Engineer: The binder covers a surface of helices, strands and loops on a bacterial nuclear transport factor 2 family protein.

The target sequence is: MTPEEQLIQRYFEAFNRHDIEGVMACFHDHPLIVDSEGRRFEGREEVRRHYETSFALFPDGRCDLRLLTGHDGHGVAESLFHGTRPREGKVVEALGAEVVEVVNDKIKEIRDYHRPAPAKAA

The starting minibinder, which takes every mutation, is: MKKFKIEIKELDLLKDGSIDYIRVRVQDKSNPTAYAEFIVLLDEKKFFLFYFYNVSKDELEEMKKEVEEFVEELLEEQNQ

This is the structural model for those sequences.
């Protein structure tokens, strides 16, 4: 397992524990997340808020890592997100991928291609 | 004329038709590039700043107050 793969695996493990400090420890001092709609979360405060919101929406949310490859400062991780809304147990699942840029053994940038599936009809 | 425009960008309903959560966009009418989006869990009345662009901290506080008022009005309409 490359250093990039080890870093990304630690990031997913922290996310699945809802360990916000563990998640943030994987990030560079000047991180960027670009989500599937092109929104840019710039800097540690915005990145932290991004994950805190996810944990609040889905208290049982987790990503099951399916494929991971990483080398030369880059990584790609395919995962299945699964979470439920507490009130009625409505399930949200999203299969997607994250393209990760690694600088100095920290995540510098994530381009995320997950999107929660609409919980509505057919 | 109100300073901000509010739009619901995402609405999730419970089976009884009440709102579980919303994502709302608040935009400065005088500067259309300045906006923020909040996620509101109606059950808990918790407000999360989800995203913002080209807004100061002072304007974010104003926008949050506008969202709070919008949500109170929305809840009153649902309880009618």
């Amino acid at each position: 397992m490359t250093p990039e793969e080890q870093l990304i695996q630690r990031y997913f493990e922290a996310f699945n524990r809802h360990d916000i400090e563990g998640v943030m420890a994987c990030f560079h001092d000047h991180p960027l997340i670009v989500d599937s709609e092109g929104r840019r979360f710039e800097g540690r405060e915005e990145v932290r808020r991004h994950y805190e919101t996810s944990f609040a929406l889905f208290p049982d949310g987790r990503c099951d890592l399916r494929l991971l490859t990483g080398h030369d400062g880059h990584g790609v991780a395919e995962s299945l997100f699964h979470g439920t809304r507490p009130r009625e147990g409505k399930v949200v699942e999203a299969l997607g991928a994250e393209v990760v840029e690694v600088v100095n053994d920290k995540i510098k940038e994530i381009r995320d291609y997950h999107r929660p599936a609409p919980a509505k009809a057919a | 004329m109100k300073k901000f425009k509010i739009e619901i960008k995402e609405l999730d309903l419970l089976k009884d038709g009440s709102i579980d959560y919303i994502r709302v966009r608040v935009q400065d009418k005088s500067n259309p590039t300045a906006y923020a989006e909040f996620i509101v869990l109606l059950d808990e009345k918790k407000f999360f700043l989800f995203y913002f662009y080209n807004v100061s901290k002072d304007e974010l506080e104003e926008m949050k107050k506008e969202v709070e008022e919008f949500v109170e009005e929305l809840l009153e309409e649902q309880n009618q």

What is that surface like?

Analyst: Charged residues, many of them arginines, lie alongside the target's hydrophobic Phe41, Ala56 and Leu57. All the complexes here are computer models, and the outcomes are predicted from them, not measured. Each mutant is compared with the template, the best design so far.

Engineer: What does Glu10Lys do?

Analyst: Predicted affinity is about the same. Neither side chain on this first binder strand steadily touches the target. Elsewhere, binder Phe52 gains contact with target Arg49, while binder Glu37 loses its salt bridge to target Arg39.

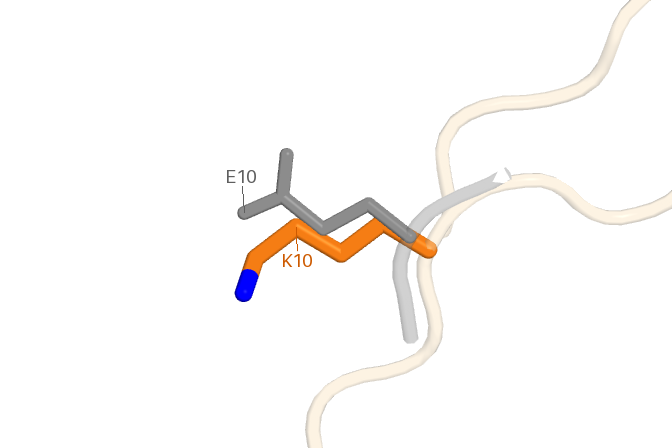
Glu10Lys has no target residue near enough to draw; close-ups show old side chains in gray, new ones in orange and target residues in blue. The close-ups each come from a single predicted structure, whose polar contacts are dashed; the description keeps to bonds found in a majority of the models.

Engineer: And Leu13Ile, on the same strand?

Analyst: The modelled interface is no better or worse. The leucine's backbone hydrogen-bonds to target Lys90, which isoleucine only grazes. Binder Asp12 now packs against that lysine, and the Glu37 bridge disappears again.

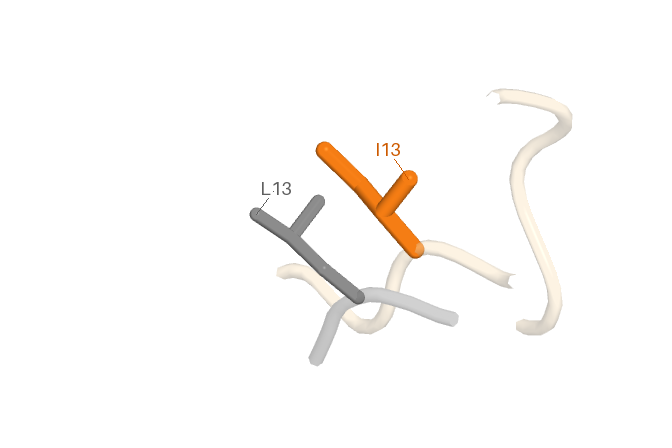
Leu13Ile, with no target residue close enough to show.

Engineer: What about Phe47Tyr with Phe52Thr, on the fourth strand?

Analyst: Predicted affinity holds steady. Position 47 has no lasting target contact either way. Threonine gives up the phenylalanine's packing against target Glu46, so that contact seems dispensable.

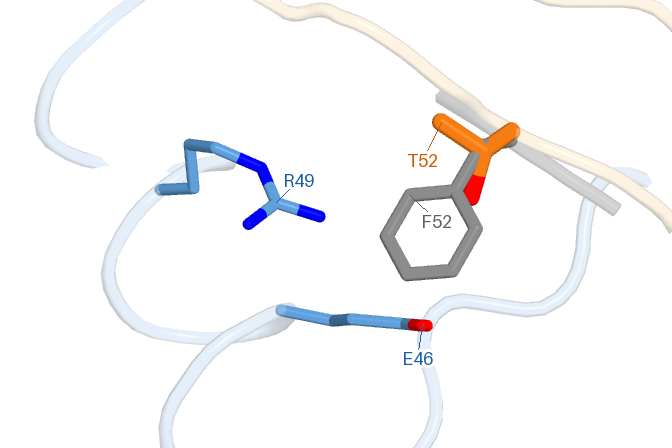
Phe52Thr with target Glu46 and Arg49.

Engineer: Suppose Leu13Ile comes with Phe52Met?

Analyst: Again, predicted affinity hardly moves. Isoleucine keeps the backbone bond to target Lys90 this time, while methionine leaves target Glu46 and just brushes Arg49. The binder's Glu37 bridge is also lost, apparently at little cost.

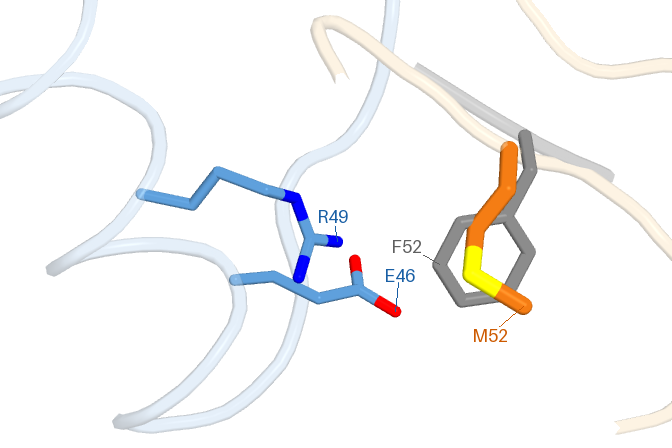
Phe52Met beside target Glu46 and Arg49.

Engineer: How does Asp12Gly with Leu49Phe fare?

Analyst: It is predicted to destabilize the complex. In the template, Asp12 forms a salt bridge with target Lys90, and Leu49 packs against target Arg49. The mutant cannot be placed reliably, so blaming the lost charge or the bulkier ring is inference.

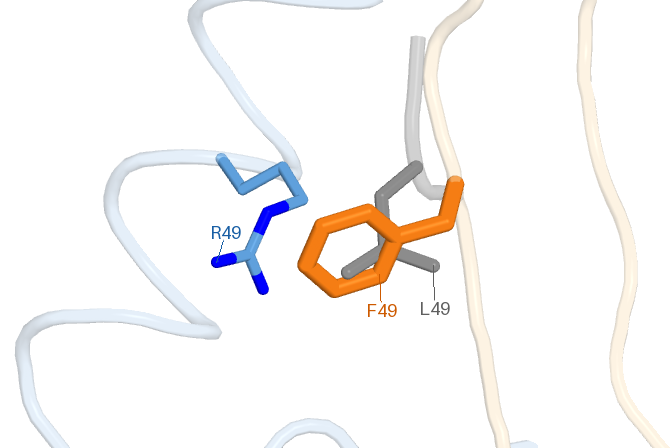
Leu49Phe with target Arg49.

Engineer: What happens with Glu10Lys, Leu42Val, Phe52Thr and Tyr53Gly together?

Analyst: Predicted affinity is higher, and this mutant becomes the template. The contacts don't explain it. Positions 10, 42 and 53 have no steady target partner, and threonine scarcely reaches target Glu46. The binder even loses Leu13's backbone bond and the Glu37 bridge. The loop mutations at 42 and 53 might help the fold, but neither is isolated.

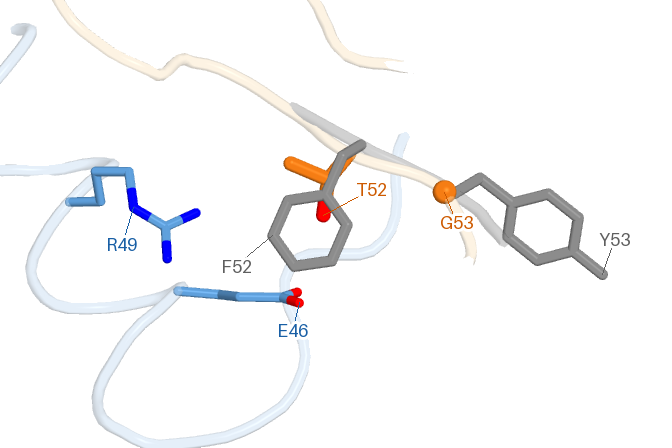
Phe52Thr and Tyr53Gly with target Glu46 and Arg49.

Engineer: On the second strand, what does Tyr21Phe do?

Analyst: The modelled interface deteriorates. Both rings pack against target Leu57 and Arg85. Only the hydroxyl is removed, so a little extra reach or polarity may matter beside the arginine.

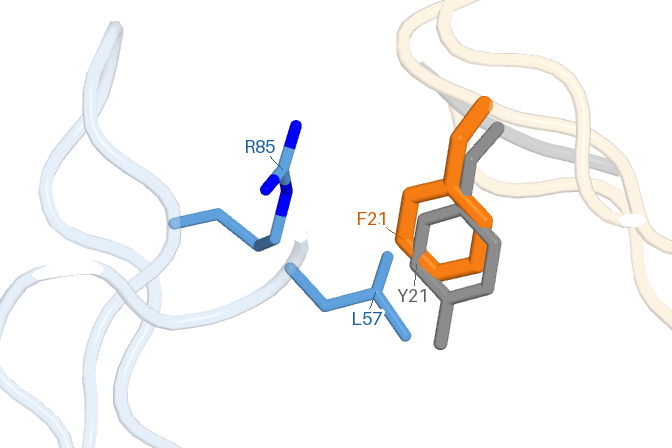
Tyr21Phe with target Leu57 and Arg85.

Engineer: And Tyr21Trp with Asn54Lys?

Analyst: The pair is predicted to stabilize the complex, and both join the template. Tryptophan keeps the same partners, target Leu57 and Arg85, while loop position 54 has no steady contact before or after. A broad ring with a polar NH plausibly suits a leucine and an arginine together, though Asn54Lys may contribute.

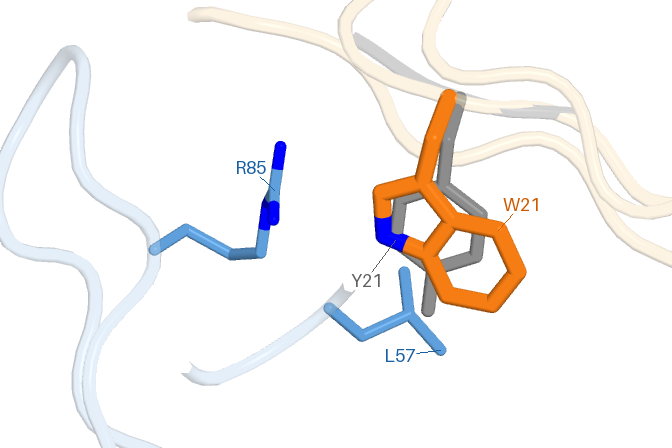
Tyr21Trp with target Leu57 and Arg85.

Engineer: What comes of Lys15Tyr with Tyr51Phe?

Analyst: Predicted affinity is lower. In the loop, Tyr15 retains the lysine's packing and backbone bond with target Glu88 and adds contact with Lys90, but removes a positive charge beside the glutamate. Phe51 still lies against target Arg39 and Phe41, yet only packs on Arg40, where the tyrosine hydrogen-bonds to the backbone. Either loss could be responsible.

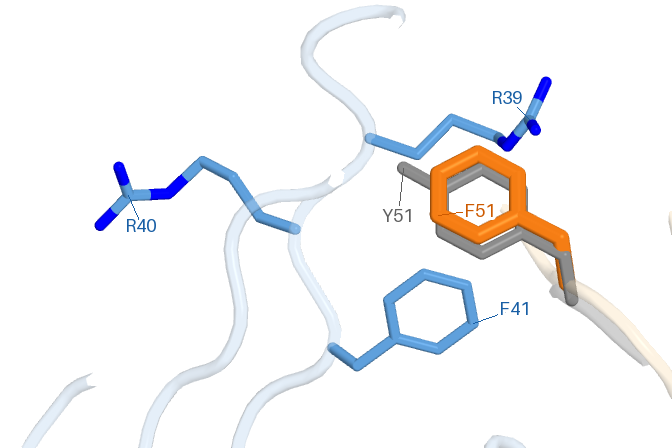
Tyr51Phe with target Arg39, Arg40 and Phe41.

Engineer: Take Trp21Tyr, Ala34Ile, Ile39Val and Asp43Glu. What follows?

Analyst: The modelled interface deteriorates, although the partners stay the same. Position 21 still meets target Leu57 and Arg85, 39 packs against Thr53 and Leu57, and 43 bridges to Arg87. Position 34 has no steady contact. Smaller side chains at 21 and 39 may cover the leucine less well, but no single mutation can be blamed.

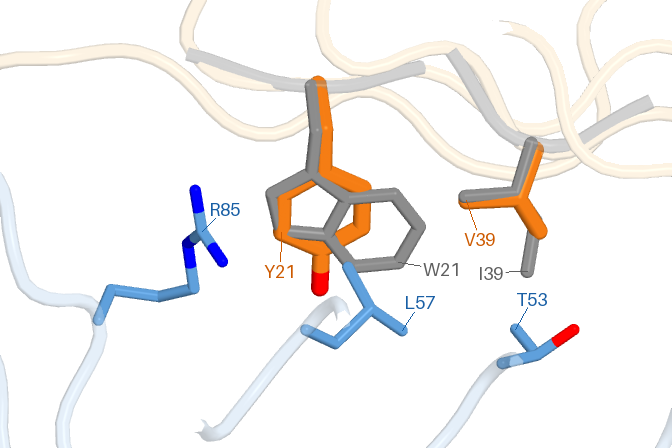
Trp21Tyr and Ile39Val with target Thr53, Leu57 and Arg85.

Engineer: What if Ile39Val and Asp43Glu accompany Tyr35Gln and Phe50His?

Analyst: That set is predicted to destabilize the complex. Positions 39 and 43 keep their partners, and 35 still has none. Histidine preserves packing against target Phe41 and Thr53, but trades packing on Arg39 for a hydrogen bond. Binder Arg23, Glu37 and Thr52 gain polar links to target Glu37, Arg39 and Glu46, respectively, while binder Tyr51 loses its bond to the target backbone. The new links may not repay that loss and the more polar ring.

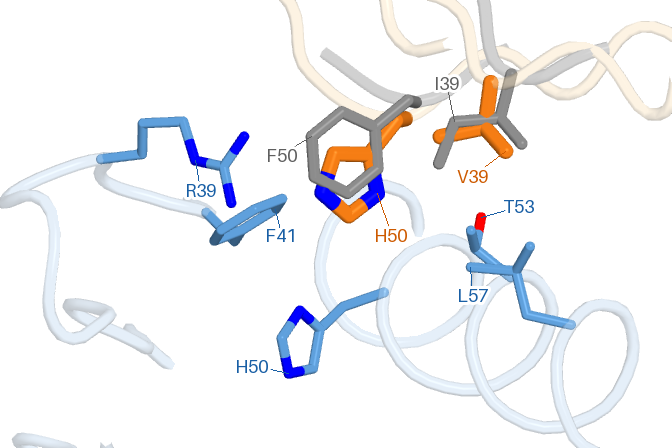
Phe50His and Ile39Val with the target's Arg39, Phe41, His50, Thr53 and Leu57.

Engineer: How about Ser18Glu, Ile39Val, Asp58Lys and Glu77Lys?

Analyst: Predicted affinity is essentially unchanged, so the template stays. Loop residue Glu18 gains a salt bridge to target Arg87 as binder Asp43 loses its own, perhaps an even exchange. Valine keeps contact with target Thr53 and Leu57 and looks tolerable here. Helix positions 58 and 77 stay out of steady contact.

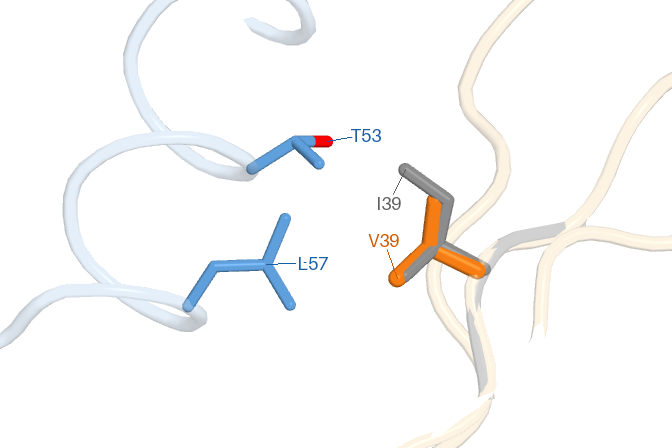
Ile39Val with target Thr53 and Leu57.

Engineer: What do Asp12Glu, Lys15Met, Asp16Leu and Asp20Ser do?

Analyst: Predicted affinity is far lower, and the binder's position becomes uncertain. In the template, Asp12 and Asp20 bridge to target Lys90 and Arg85, Lys15 holds target Glu88, and Asp16 grazes it. Removing charges and lengthening Asp12 probably spoils the match to this charged patch.

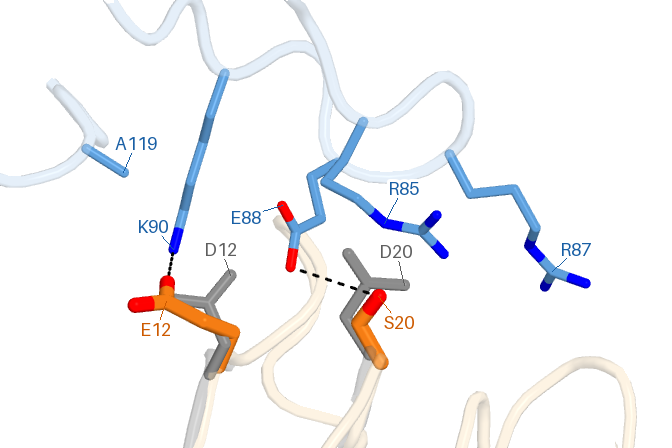
Asp12Glu and Asp20Ser with target Arg85, Arg87, Glu88, Lys90 and Ala119.

Engineer: And Val40Ala alone, on the third strand?

Analyst: The modelled interface improves greatly, and Ala40 enters the template. Neither valine nor alanine steadily touches the target. However, binder Glu44 gains a salt bridge to target Arg85, and binder Phe48 gains packing against Thr53, while binder Ile39 leaves Thr53 and Leu57. The smaller side chain may let the binder's sheet settle differently on the target.

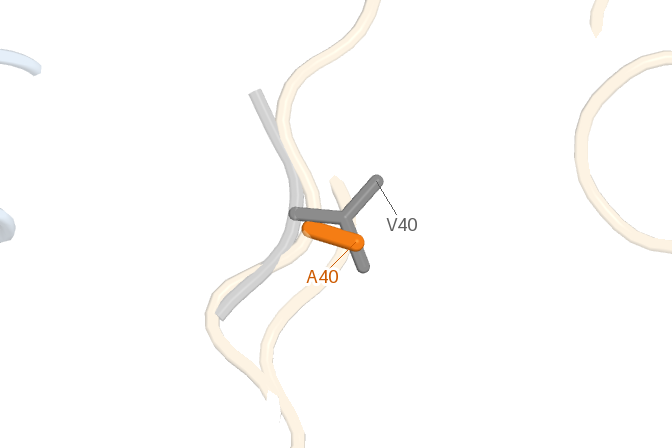
Val40Ala, with no target residue near enough to draw.

Engineer: What is the result of Leu14Glu, Arg23Phe, Leu49Met and Tyr51Leu?

Analyst: They are predicted to destabilize the complex severely, leaving no dependable binding arrangement. In the template, Leu14 packs against target Arg87 and Glu88, Leu49 against Arg49, and Tyr51 against Arg39, Arg40 and Phe41, with its hydrogen bond to the backbone. Replacing Arg23 removes a like charge near target Arg39, but any relief is presumably outweighed by the other changes.

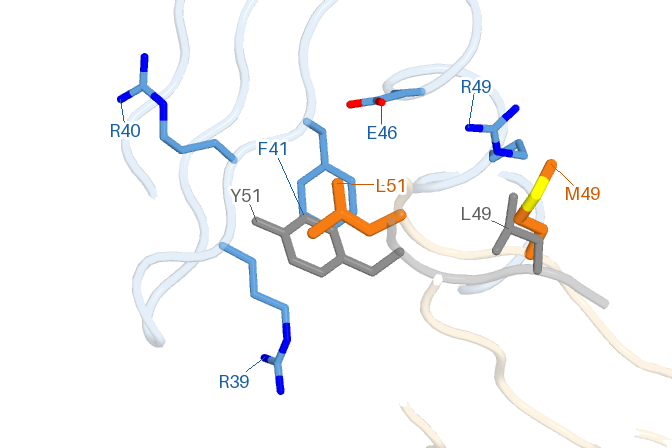
Tyr51Leu and Leu49Met with target Arg39, Arg40, Phe41, Glu46 and Arg49.

Engineer: What about Asp12Leu, Leu14Met, Phe48Gly and Phe50Met?

Analyst: The modelled interface deteriorates sharply, and the placement is again doubtful. Leucine cannot form Asp12's bridge to target Lys90, and methionine alters the side chain resting on target Arg87 and Glu88. The template's Phe48 covers target Thr53 and Ala56, and its Phe50 covers Arg39, Phe41 and Thr53. Removing both rings likely strips away much hydrophobic packing.

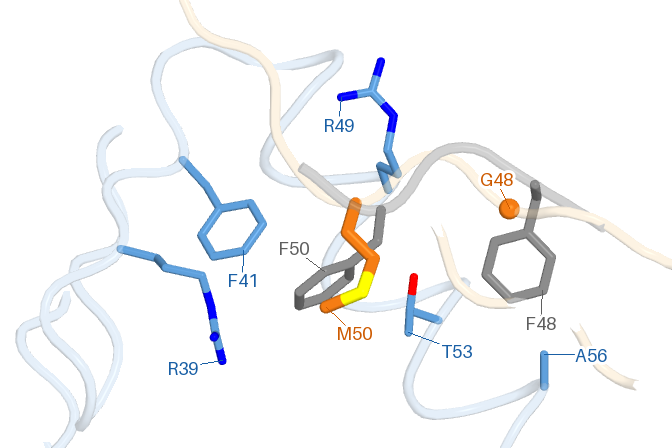
Phe50Met and Phe48Gly, laid onto the template's pose, with target Arg39, Phe41, Arg49, Thr53 and Ala56.

Engineer: And Phe48Met with Leu49Met?

Analyst: Predicted affinity is lower. The contacts persist, with 48 against target Thr53 and Ala56, and 49 against target Arg49. Flexible methionines may fit this helix less snugly than a ring and a branched leucine.

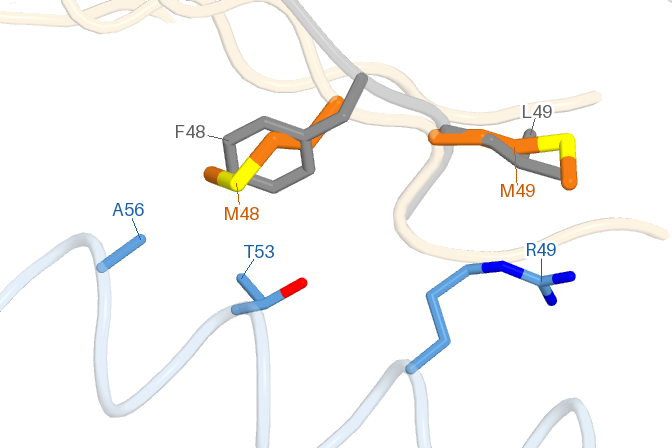
Phe48Met and Leu49Met with target Arg49, Thr53 and Ala56.

Engineer: Which design is best overall?

Analyst: The one carrying Glu10Lys, Tyr21Trp, Val40Ala, Leu42Val, Phe52Thr, Tyr53Gly and Asn54Lys. Its predicted affinity is far higher than the starting design's, and its interface is modelled with confidence.

Its sequence is: MKKFKIEIKKLDLLKDGSIDWIRVRVQDKSNPTAYAEFIALVDEKKFFLFYTGKVSKDELEEMKKEVEEFVEELLEEQNQ

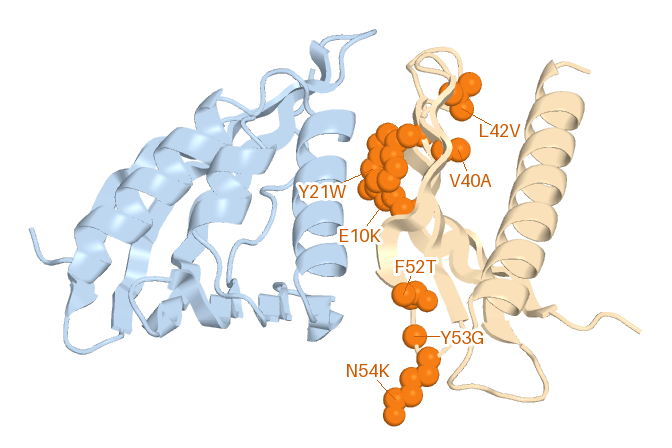
The whole final complex, with the target pale blue, the binder pale orange and side chains that differ from the start as orange spheres.

Engineer: So what does this target want from a binder?

Analyst: The predictions favor aromatic and hydrophobic packing flanked by complementary charges. On the binder's fourth strand, Phe48 and Phe50 cover target Thr53, Ala56 and Phe41, Leu49 meets target Arg49, and Tyr51 hydrogen-bonds to the backbone of target Arg40. Binder Trp21 lies against target Leu57 and Arg85, with binder Leu41 against Ala56 and Leu57.

Acidic binder residues at 12, 20, 43 and 44 pair with target Lys90, Arg85 and Arg87, while binder Leu14 and Lys15 hold the target loop around Glu88. Small alanine is favored over valine at binder position 40, apparently indirectly, and position 52 tolerates several side chains.

The predictions argue against phenylalanine at 21, and against combinations that remove the fourth strand's rings, Tyr51's hydroxyl or the charges facing the target's Arg85 to Lys90 stretch. Most of those warnings come from grouped mutations, so each position's share remains uncertain.